A phenylalanine on a β-strand, flanked on each side by an aspartate, marked the site on the target, a cupin type-2 domain-containing protein from the Terrabacteria group. The binder was a nanobody. All structures and binding outcomes described here were predicted by computer, and none came from an experiment.

Target sequence: MILNSEAIKPFDFDGLSIRDFTATLNTSSSLAHIRVLPHTSHRRAWSKESDKYYYVISGQLQFVLDAVEYTLKAGDVCIVSQGHKFSYANTTETPVDLLLIHTPKFNIDAEIFDE

Starting nanobody: EVQLLESGGGLVQAGDSLRLSCAASGRPISRYNVGWFRQAPGKEREFVAAISWSGRGTYYADSVKGRFTISRDNAKNTVYLQMNSLKPEDTAIYYCAAVRMYEIGDYDDEDDYDYWGQGTQVTVSS

In silico complex, binder last:
Amino acid sequence: MILNSEAIKPFDFDGLSIRDFTATLNTSSSLAHIRVLPHTSHRRAWSKESDKYYYVISGQLQFVLDAVEYTLKAGDVCIVSQGHKFSYANTTETPVDLLLIHTPKFNIDAEIFDE
Amino acid sequence: EVQLLESGGGLVQAGDSLRLSCAASGRPISRYNVGWFRQAPGKEREFVAAISWSGRGTYYADSVKGRFTISRDNAKNTVYLQMNSLKPEDTAIYYCAAVRMYEIGDYDDEDDYDYWGQGTQVTVSS
């Protein structure tokens, strides 16, 4: 199966632009592209069910994993194991592009967000 | 399935205020982006206001900006539309609509919303 990115309408998630390639598929894992605009952040969260693989396609991202800060650049990966708390922010003036994989497949009901 | 029930409509005079409520049941509203749309007799349904699932994003049609305020109270499982300085042209059936937190493309596009209430009538007399 081939998916054309231009055929997938992105979703907004509090300023994150997300293209979920597997949203309508019965796959064992999920694959999405995320664009993080300048000065946009993802609040602290964790998954009850899934490991998350964040690959930085382009740009520089401040990533907090288990209360430890990291600066990720293109080519870097952050693996957020099930139950581990994370957040991130684009503190730069250019967009950041990420690839995100969930395994097992993303389940919105298993996502817990900080207040 | 989330179910939505609007309330708070009625007959008011120009310049008055009303607060509409969109009460959710079946699922927590905290997991949904919520919009208000309205339809006047003989006209197409139009966007009024929307609030993101987290409450950090709020969006307004130009015709209501500065007069209407959308808010959410997740503890009450409810989204509100505060309508101030009402005008006769605000007369319409007002609909609450919702879509899951990872499924909104354009907040002002009614086709992006999956779950709809039955509507509440607002009538503004001159």
């Amino acid at each position: 199966m081939i998916l054309n990115s231009e055929a997938i309408k992105p979703f907004d998630f509090d300023g994150l632009s997300i293209r979920d390639f597997t949203a309508t598929l019965n796959t064992s894992s999920s694959l999405a592209h995320i664009r993080v605009l300048p000065h946009t952040s993802h609040r602290r969260a964790w998954s009850k069910e899934s490991d998350k693989y964040y690959y930085v396609i382009s740009g520089q991202l401040q990533f907090v994993l288990d209360a430890v800060e990291y600066t990720l650049k293109a080519g870097d990966v952050c693996i957020v194991s099930q139950g581990h708390k994370f957040s991130y922010a684009n503190t730069t003036e250019t967009p950041v592009d990420l690839l995100l994989i969930h395994t097992p497949k993303f389940n919105i009901d298993a996502e817990i967000f900080d207040e | 399935e989330v179910q939505l029930l609007e309330s708070g409509g009625g007959l008011v005079q120009a310049g008055d205020s009303l607060r509409l409520s969109c009460a959710a049941s079946g699922r927590p509203i905290s997991r949904y982006n919520v919009g208000w749309f309205r339809q006047a007799p003989g006209k197409e349904r139009e966007f009024v206001a929307a609030i993101s699932w987290s409450g950090r994003g709020t969006y307004y049609a130009d015709s209501v900006k500065g007069r209407f305020t959308i808010s959410r109270d997740n503890a009450k499982n409810t989204v509100y539309l505060q309508m101030n300085s009402l005008k006769p042209e605000d007369t319409a059936i007002y609909y609450c609509a919702a879509v899951r937190m990872y499924e909104i493309g354009d907040y002002d596009d009614e086709d992006d919303y999956d779950y709809w209430g039955q509507g509440t009538q607002v009538t503004v007399s001159s």

Residues are numbered sequentially along each chain, without an antibody scheme, and belong to the nanobody unless identified as the target's. The phenylalanine was target F13, covered at the start by W53 of CDR2 and by M101 and Y102 of CDR3. Beside it, target D12 hydrogen-bonded to Y107 and the backbone of I104, and target D14 to S54. Each new design was made from and compared with the working design, the best so far.

The first design made the changes R31K/D112N, and computed binding went down sharply. R31, in CDR1, had hydrogen-bonded to the backbone of target I108 and E111, while D112, in CDR3, had formed a salt bridge with target K9. The altered nanobody could not be placed reliably on the target. Lysine lacks arginine's broad array of hydrogen-bond donors and asparagine lacks aspartate's charge, so either change could have been responsible.

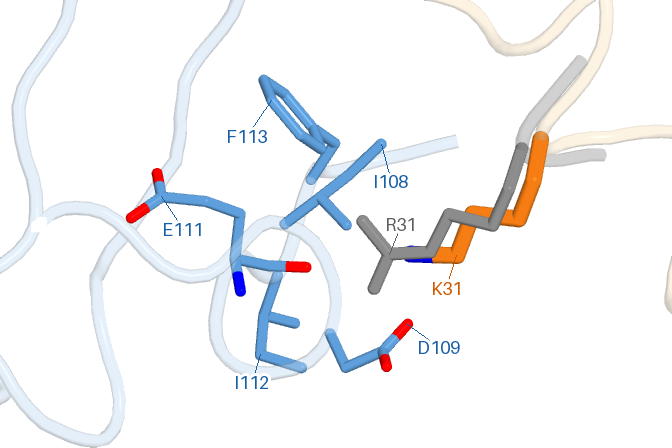
R31K is shown near target I108, D109 and E111, with the old side chain in gray, the new one in orange and target residues in blue. Each close-up shows one of several predicted models, with close polar atoms joined by dashes; only those that persist from model to model count as bonds in the text.

With I104G/D112E, both in CDR3, computed binding stayed about level, and the starting nanobody remained the working design. Glycine gave up the packing and backbone hydrogen bond with target D12 and only grazed target F11. E112 did not keep the salt bridge to target K9, and Y107 also let go of target D12. Y102, however, gained packing and a hydrogen bond with target D20, which may have offset those losses.

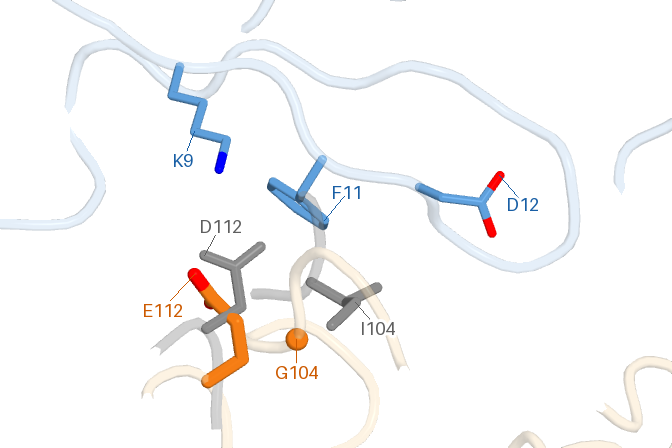
I104G/D112E is shown with target K9, F11 and D12.

R31Y, made alone, was predicted to impair binding severely. The hydrogen bonds to the backbone of target I108 and E111 gave way to a complex too uncertain to interpret. This isolated the importance of position 31, where a long, flexible arginine probably reached backbone carbonyls in a way that a rigid ring could not.

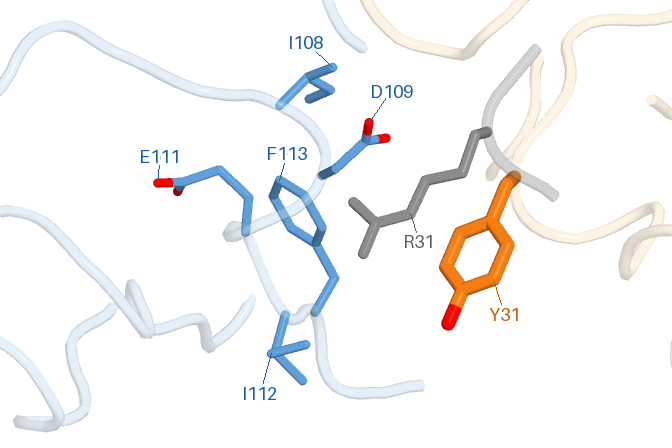
R31Y is shown with target I108, D109, E111 and F113.

G105S, in CDR3, was predicted to improve binding and entered the working design. Glycine had only brushed target K9, P10 and F11. Serine rested against target K9 and hydrogen-bonded to the backbone of target P10, although I104 stopped packing against target D12. A small polar side chain apparently suited this close approach to the target's main chain.

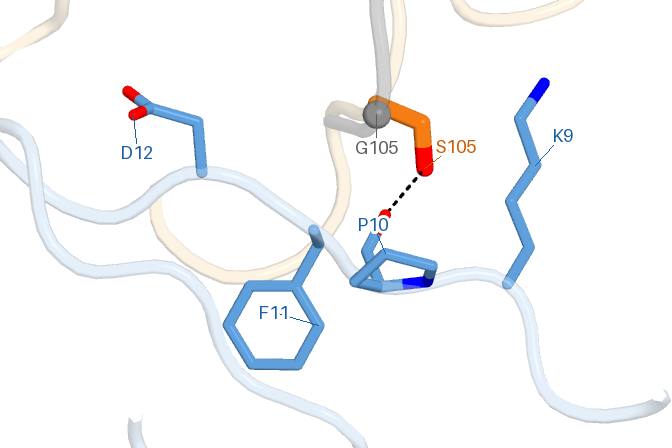
G105S is shown beside target K9, P10, F11 and D12.

At the same position, S105P proved far inferior by the score. Serine's contacts with target K9 and P10 were replaced by no dependable arrangement. Proline has neither a hydroxyl nor a backbone NH to donate, and its ring may also have forced the loop out of shape.

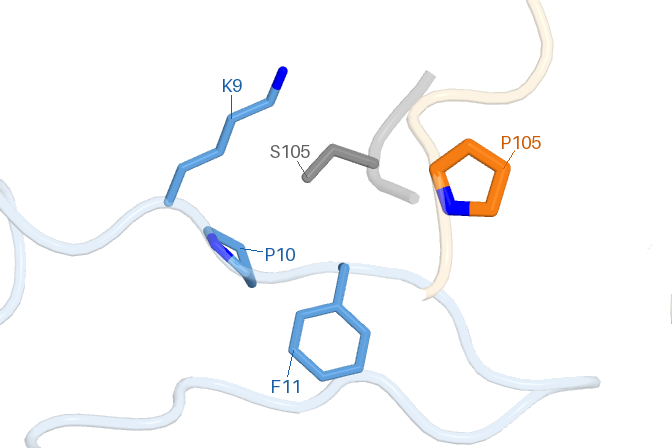
S105P is shown beside target K9, P10 and F11.

The next design carried S54D/S105D, and computed binding fell steeply. S54 had hydrogen-bonded to target D14 and S105 to the backbone of target P10, but the new complex was not modelled with confidence. Repulsion between D54 and target D14 was a plausible cause, though its effect could not be separated from the loss of S105.

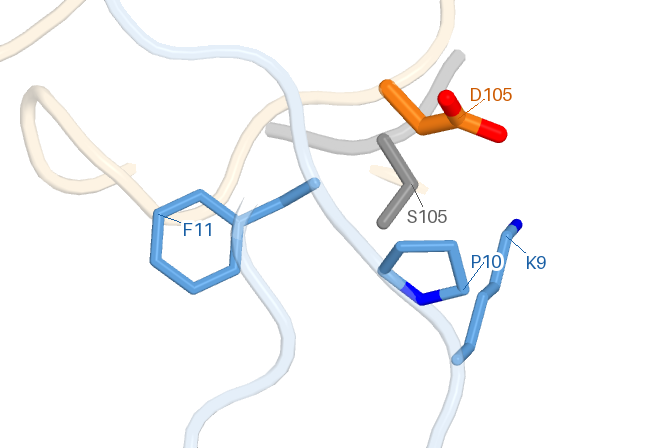
S105D is shown with target K9, P10 and F11.

S54R/Y102L was predicted to impair binding. R54 exchanged the hydrogen bond to target D14 for contact with target R43, bringing positive charges together, and R56 lost a salt bridge it had been making with target D14. Leucine at 102 still touched target F13, F106 and I108 but no longer reached target F11 or F113. Both repulsion and thinner packing may have contributed.

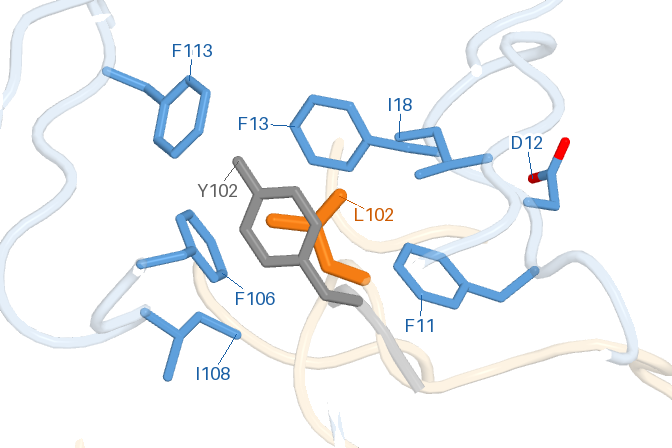
Y102L is shown among target F11, F13, F106, I108 and F113.

With I104N/Y107I, computed binding went down. N104 lay against target F11 without the backbone hydrogen bond to target D12, and I107 kept none of tyrosine's hold on that aspartate. S105 also lost its contacts with target K9 and P10, suggesting that this stretch of CDR3 had shifted. A new hydrogen bond from Y102 to target D20 was evidently not enough to compensate.

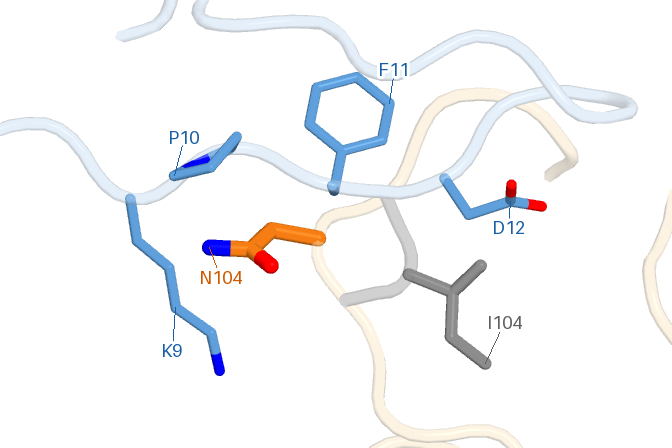
I104N is shown with target K9, P10, F11 and D12.

The design with Y102E/I104F was inferior by the score. Glutamate kept contact with target F11 and I108 but lost target F13, F106 and F113, as might be expected of a charged group in a hydrophobic patch. F104 preserved the backbone hydrogen bond with target D12, yet Y107 came away from that residue, so the cost may have been shared.

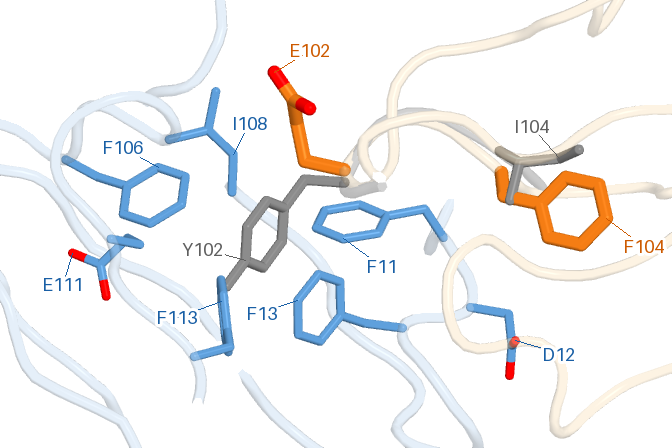
Y102E/I104F is shown with target F11, D12, F13, F106 and I108.

S54N/I104R was predicted to impair binding greatly. The original residues had hydrogen-bonded to target D14 and D12, respectively, on either side of the central phenylalanine. With no trustworthy placement of the new design, the contacts could not explain the drop.

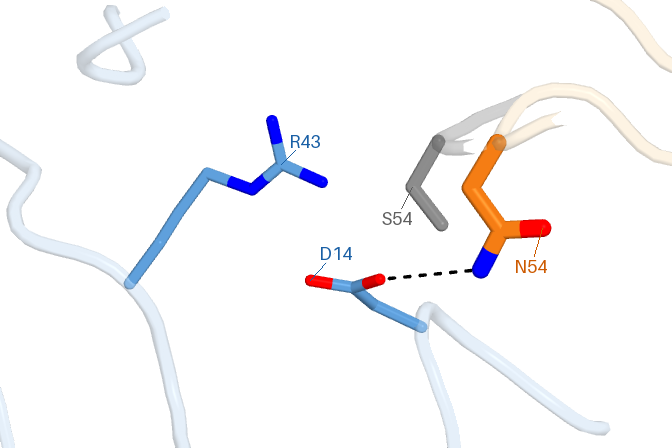
S54N is shown near target D14 and R43.

With G57R/E103W, computed binding went up, and both changes joined G105S in the working design. E103 had only skimmed target F11, whereas tryptophan packed against target F11 and A23. In CDR2, where glycine had made no lasting contact, R57 lightly touched target D12, D14 and G15. Elsewhere, R100 gained a salt bridge with target D109, and Y102 traded contact with target F113 for packing against target I18 and a hydrogen bond to target D20. Added aromatic surface and a more positive charge both plausibly suited this hydrophobic, acidic site, but neither change was tested alone.

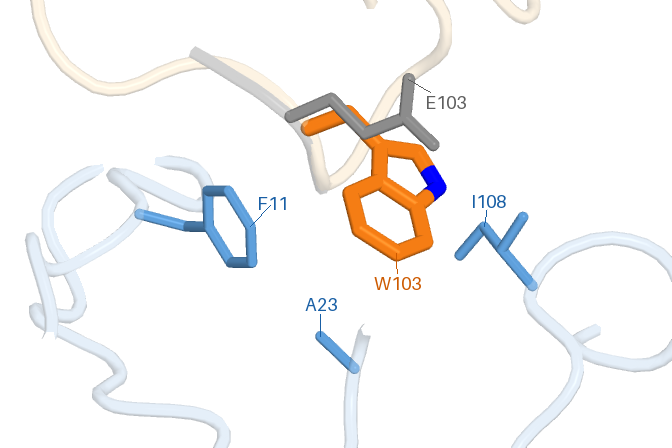
E103W is shown with target F11, A23 and I108.

Y102F, which removed only a hydroxyl, was predicted to impair binding. The ring still lay against target F11, I18, F106 and I108, but it lost contact with target F13 and D20, including the hydrogen bond to the latter. The hydroxyl therefore seemed to matter, perhaps by anchoring the ring within the patch.

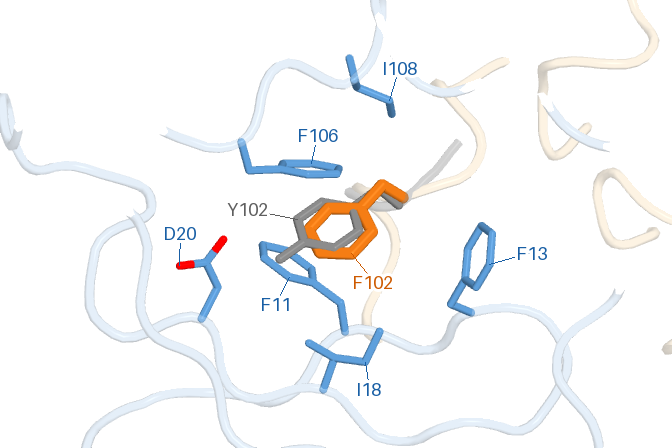
Y102F is shown among target F11, F13, I18, D20, F106 and I108.

S54H/D112R came out far inferior by the score. S54 had still been bonded to target D14, while D112 by then had only marginal contact with target K9. No reliable complex emerged after the changes. Histidine may have been too bulky for serine's place, or arginine may have been repelled by the target's lysine.

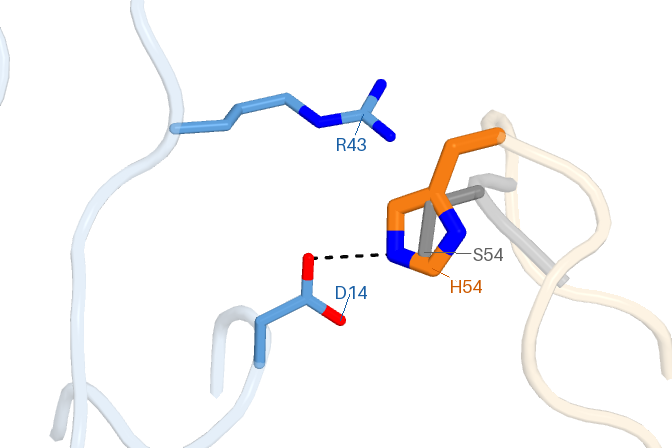
S54H is shown near target D14 and R43.

For R31H/R100H, computed binding went down. H31 lost the hydrogen bonds to the backbone of target I108 and E111, and H100 leaned on target I108 in place of the salt bridge with target D109. Y102 also slipped off target F13. Histidine, shorter than arginine and mostly uncharged, was probably a poor substitute along this acidic stretch.

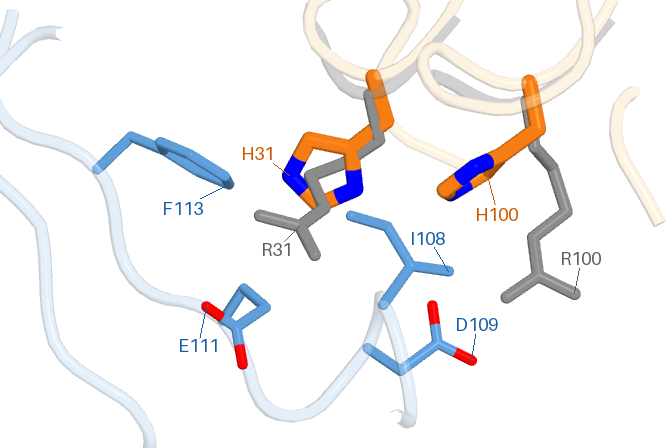
R31H/R100H is shown with target I108, D109, E111 and F113.

R56N/Y107W was superior by the score and became the working design. R56, in CDR2, had sat close to the like charge of target R43, whereas the neutral asparagine made only faint contact with target D14 and R43. W107 retained both the packing and the hydrogen bond with target D12. New hydrogen bonds ran from S52 to target D14, from R57 to that residue's backbone, and from Y59 to target D12. Relief of repulsion may have let CDR2 settle closer, although the larger ring at 107 could also have helped.

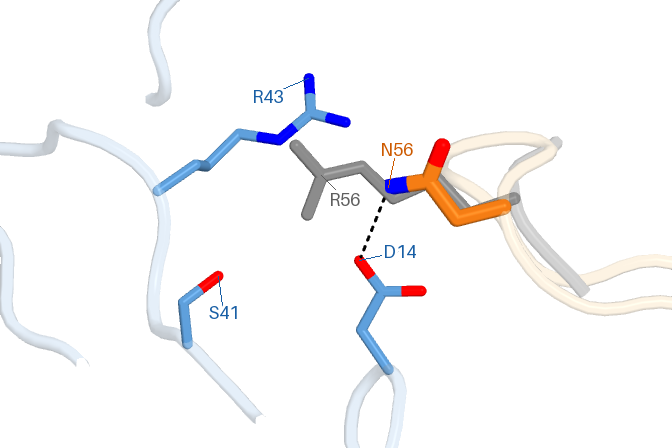
R56N is shown with target D14, S41 and R43.

R31I/Y102I was predicted to impair binding by a wide margin. Isoleucine at 31 could not replace arginine's hydrogen bonds and lost its hold on the target. At 102 it kept target F13, F106 and I108 but gave up target F11, I18 and D20. W103 also left target A23, and a new hydrogen bond from W53 to target D14 apparently fell well short of making up the difference.

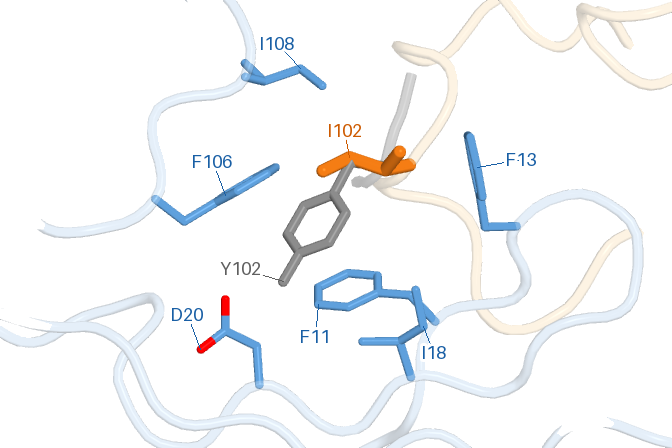
Y102I is shown among target F11, F13, I18, D20, F106 and I108.

The best design overall carried R56N/G57R/E103W/G105S/Y107W. It was far superior to the starting nanobody by the score, and its interface was predicted with confidence.

Final nanobody: EVQLLESGGGLVQAGDSLRLSCAASGRPISRYNVGWFRQAPGKEREFVAAISWSGNRTYYADSVKGRFTISRDNAKNTVYLQMNSLKPEDTAIYYCAAVRMYWISDWDDEDDYDYWGQGTQVTVSS

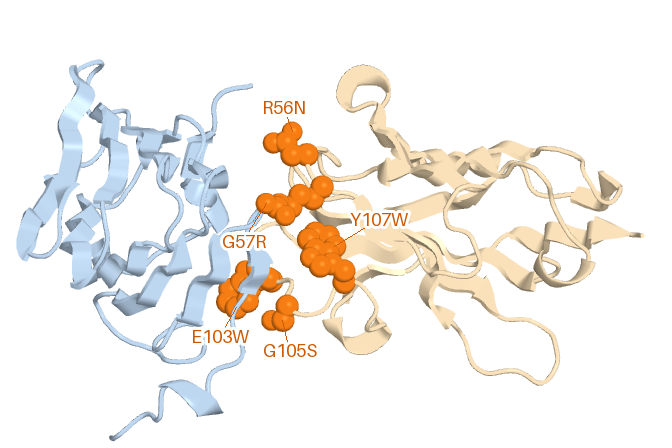
The whole final complex is shown with the target in pale blue, the nanobody in pale orange and the side chains that differ from the start as orange spheres.

For this target, the predictions favored a hydrophobic center ringed by partners for acidic side chains and exposed backbone. W53 and M101, never varied, covered target F13 and F113, and W103 extended the packing to target F11 and A23. Position 102 was best served by tyrosine, whose ring lay in the hydrophobic patch while its hydroxyl reached target D20. Around that center, the favored design had arginine at 31 for the backbone of target I108 and E111, arginine at 100 for target D109, and a small hydrogen-bonding serine at 105 for the backbone of target P10, with D106 pairing with target K9. S52, S54 and R57 held target D14, while Y59, the backbone at 104 and an aromatic donor at 107 held target D12.

The predictions argued against replacing R31 or Y102 and against proline at 105. With less certainty, because those changes always came in pairs, they also disfavored anything larger than serine at 54 and positive charge at 54 or 56, next to target R43.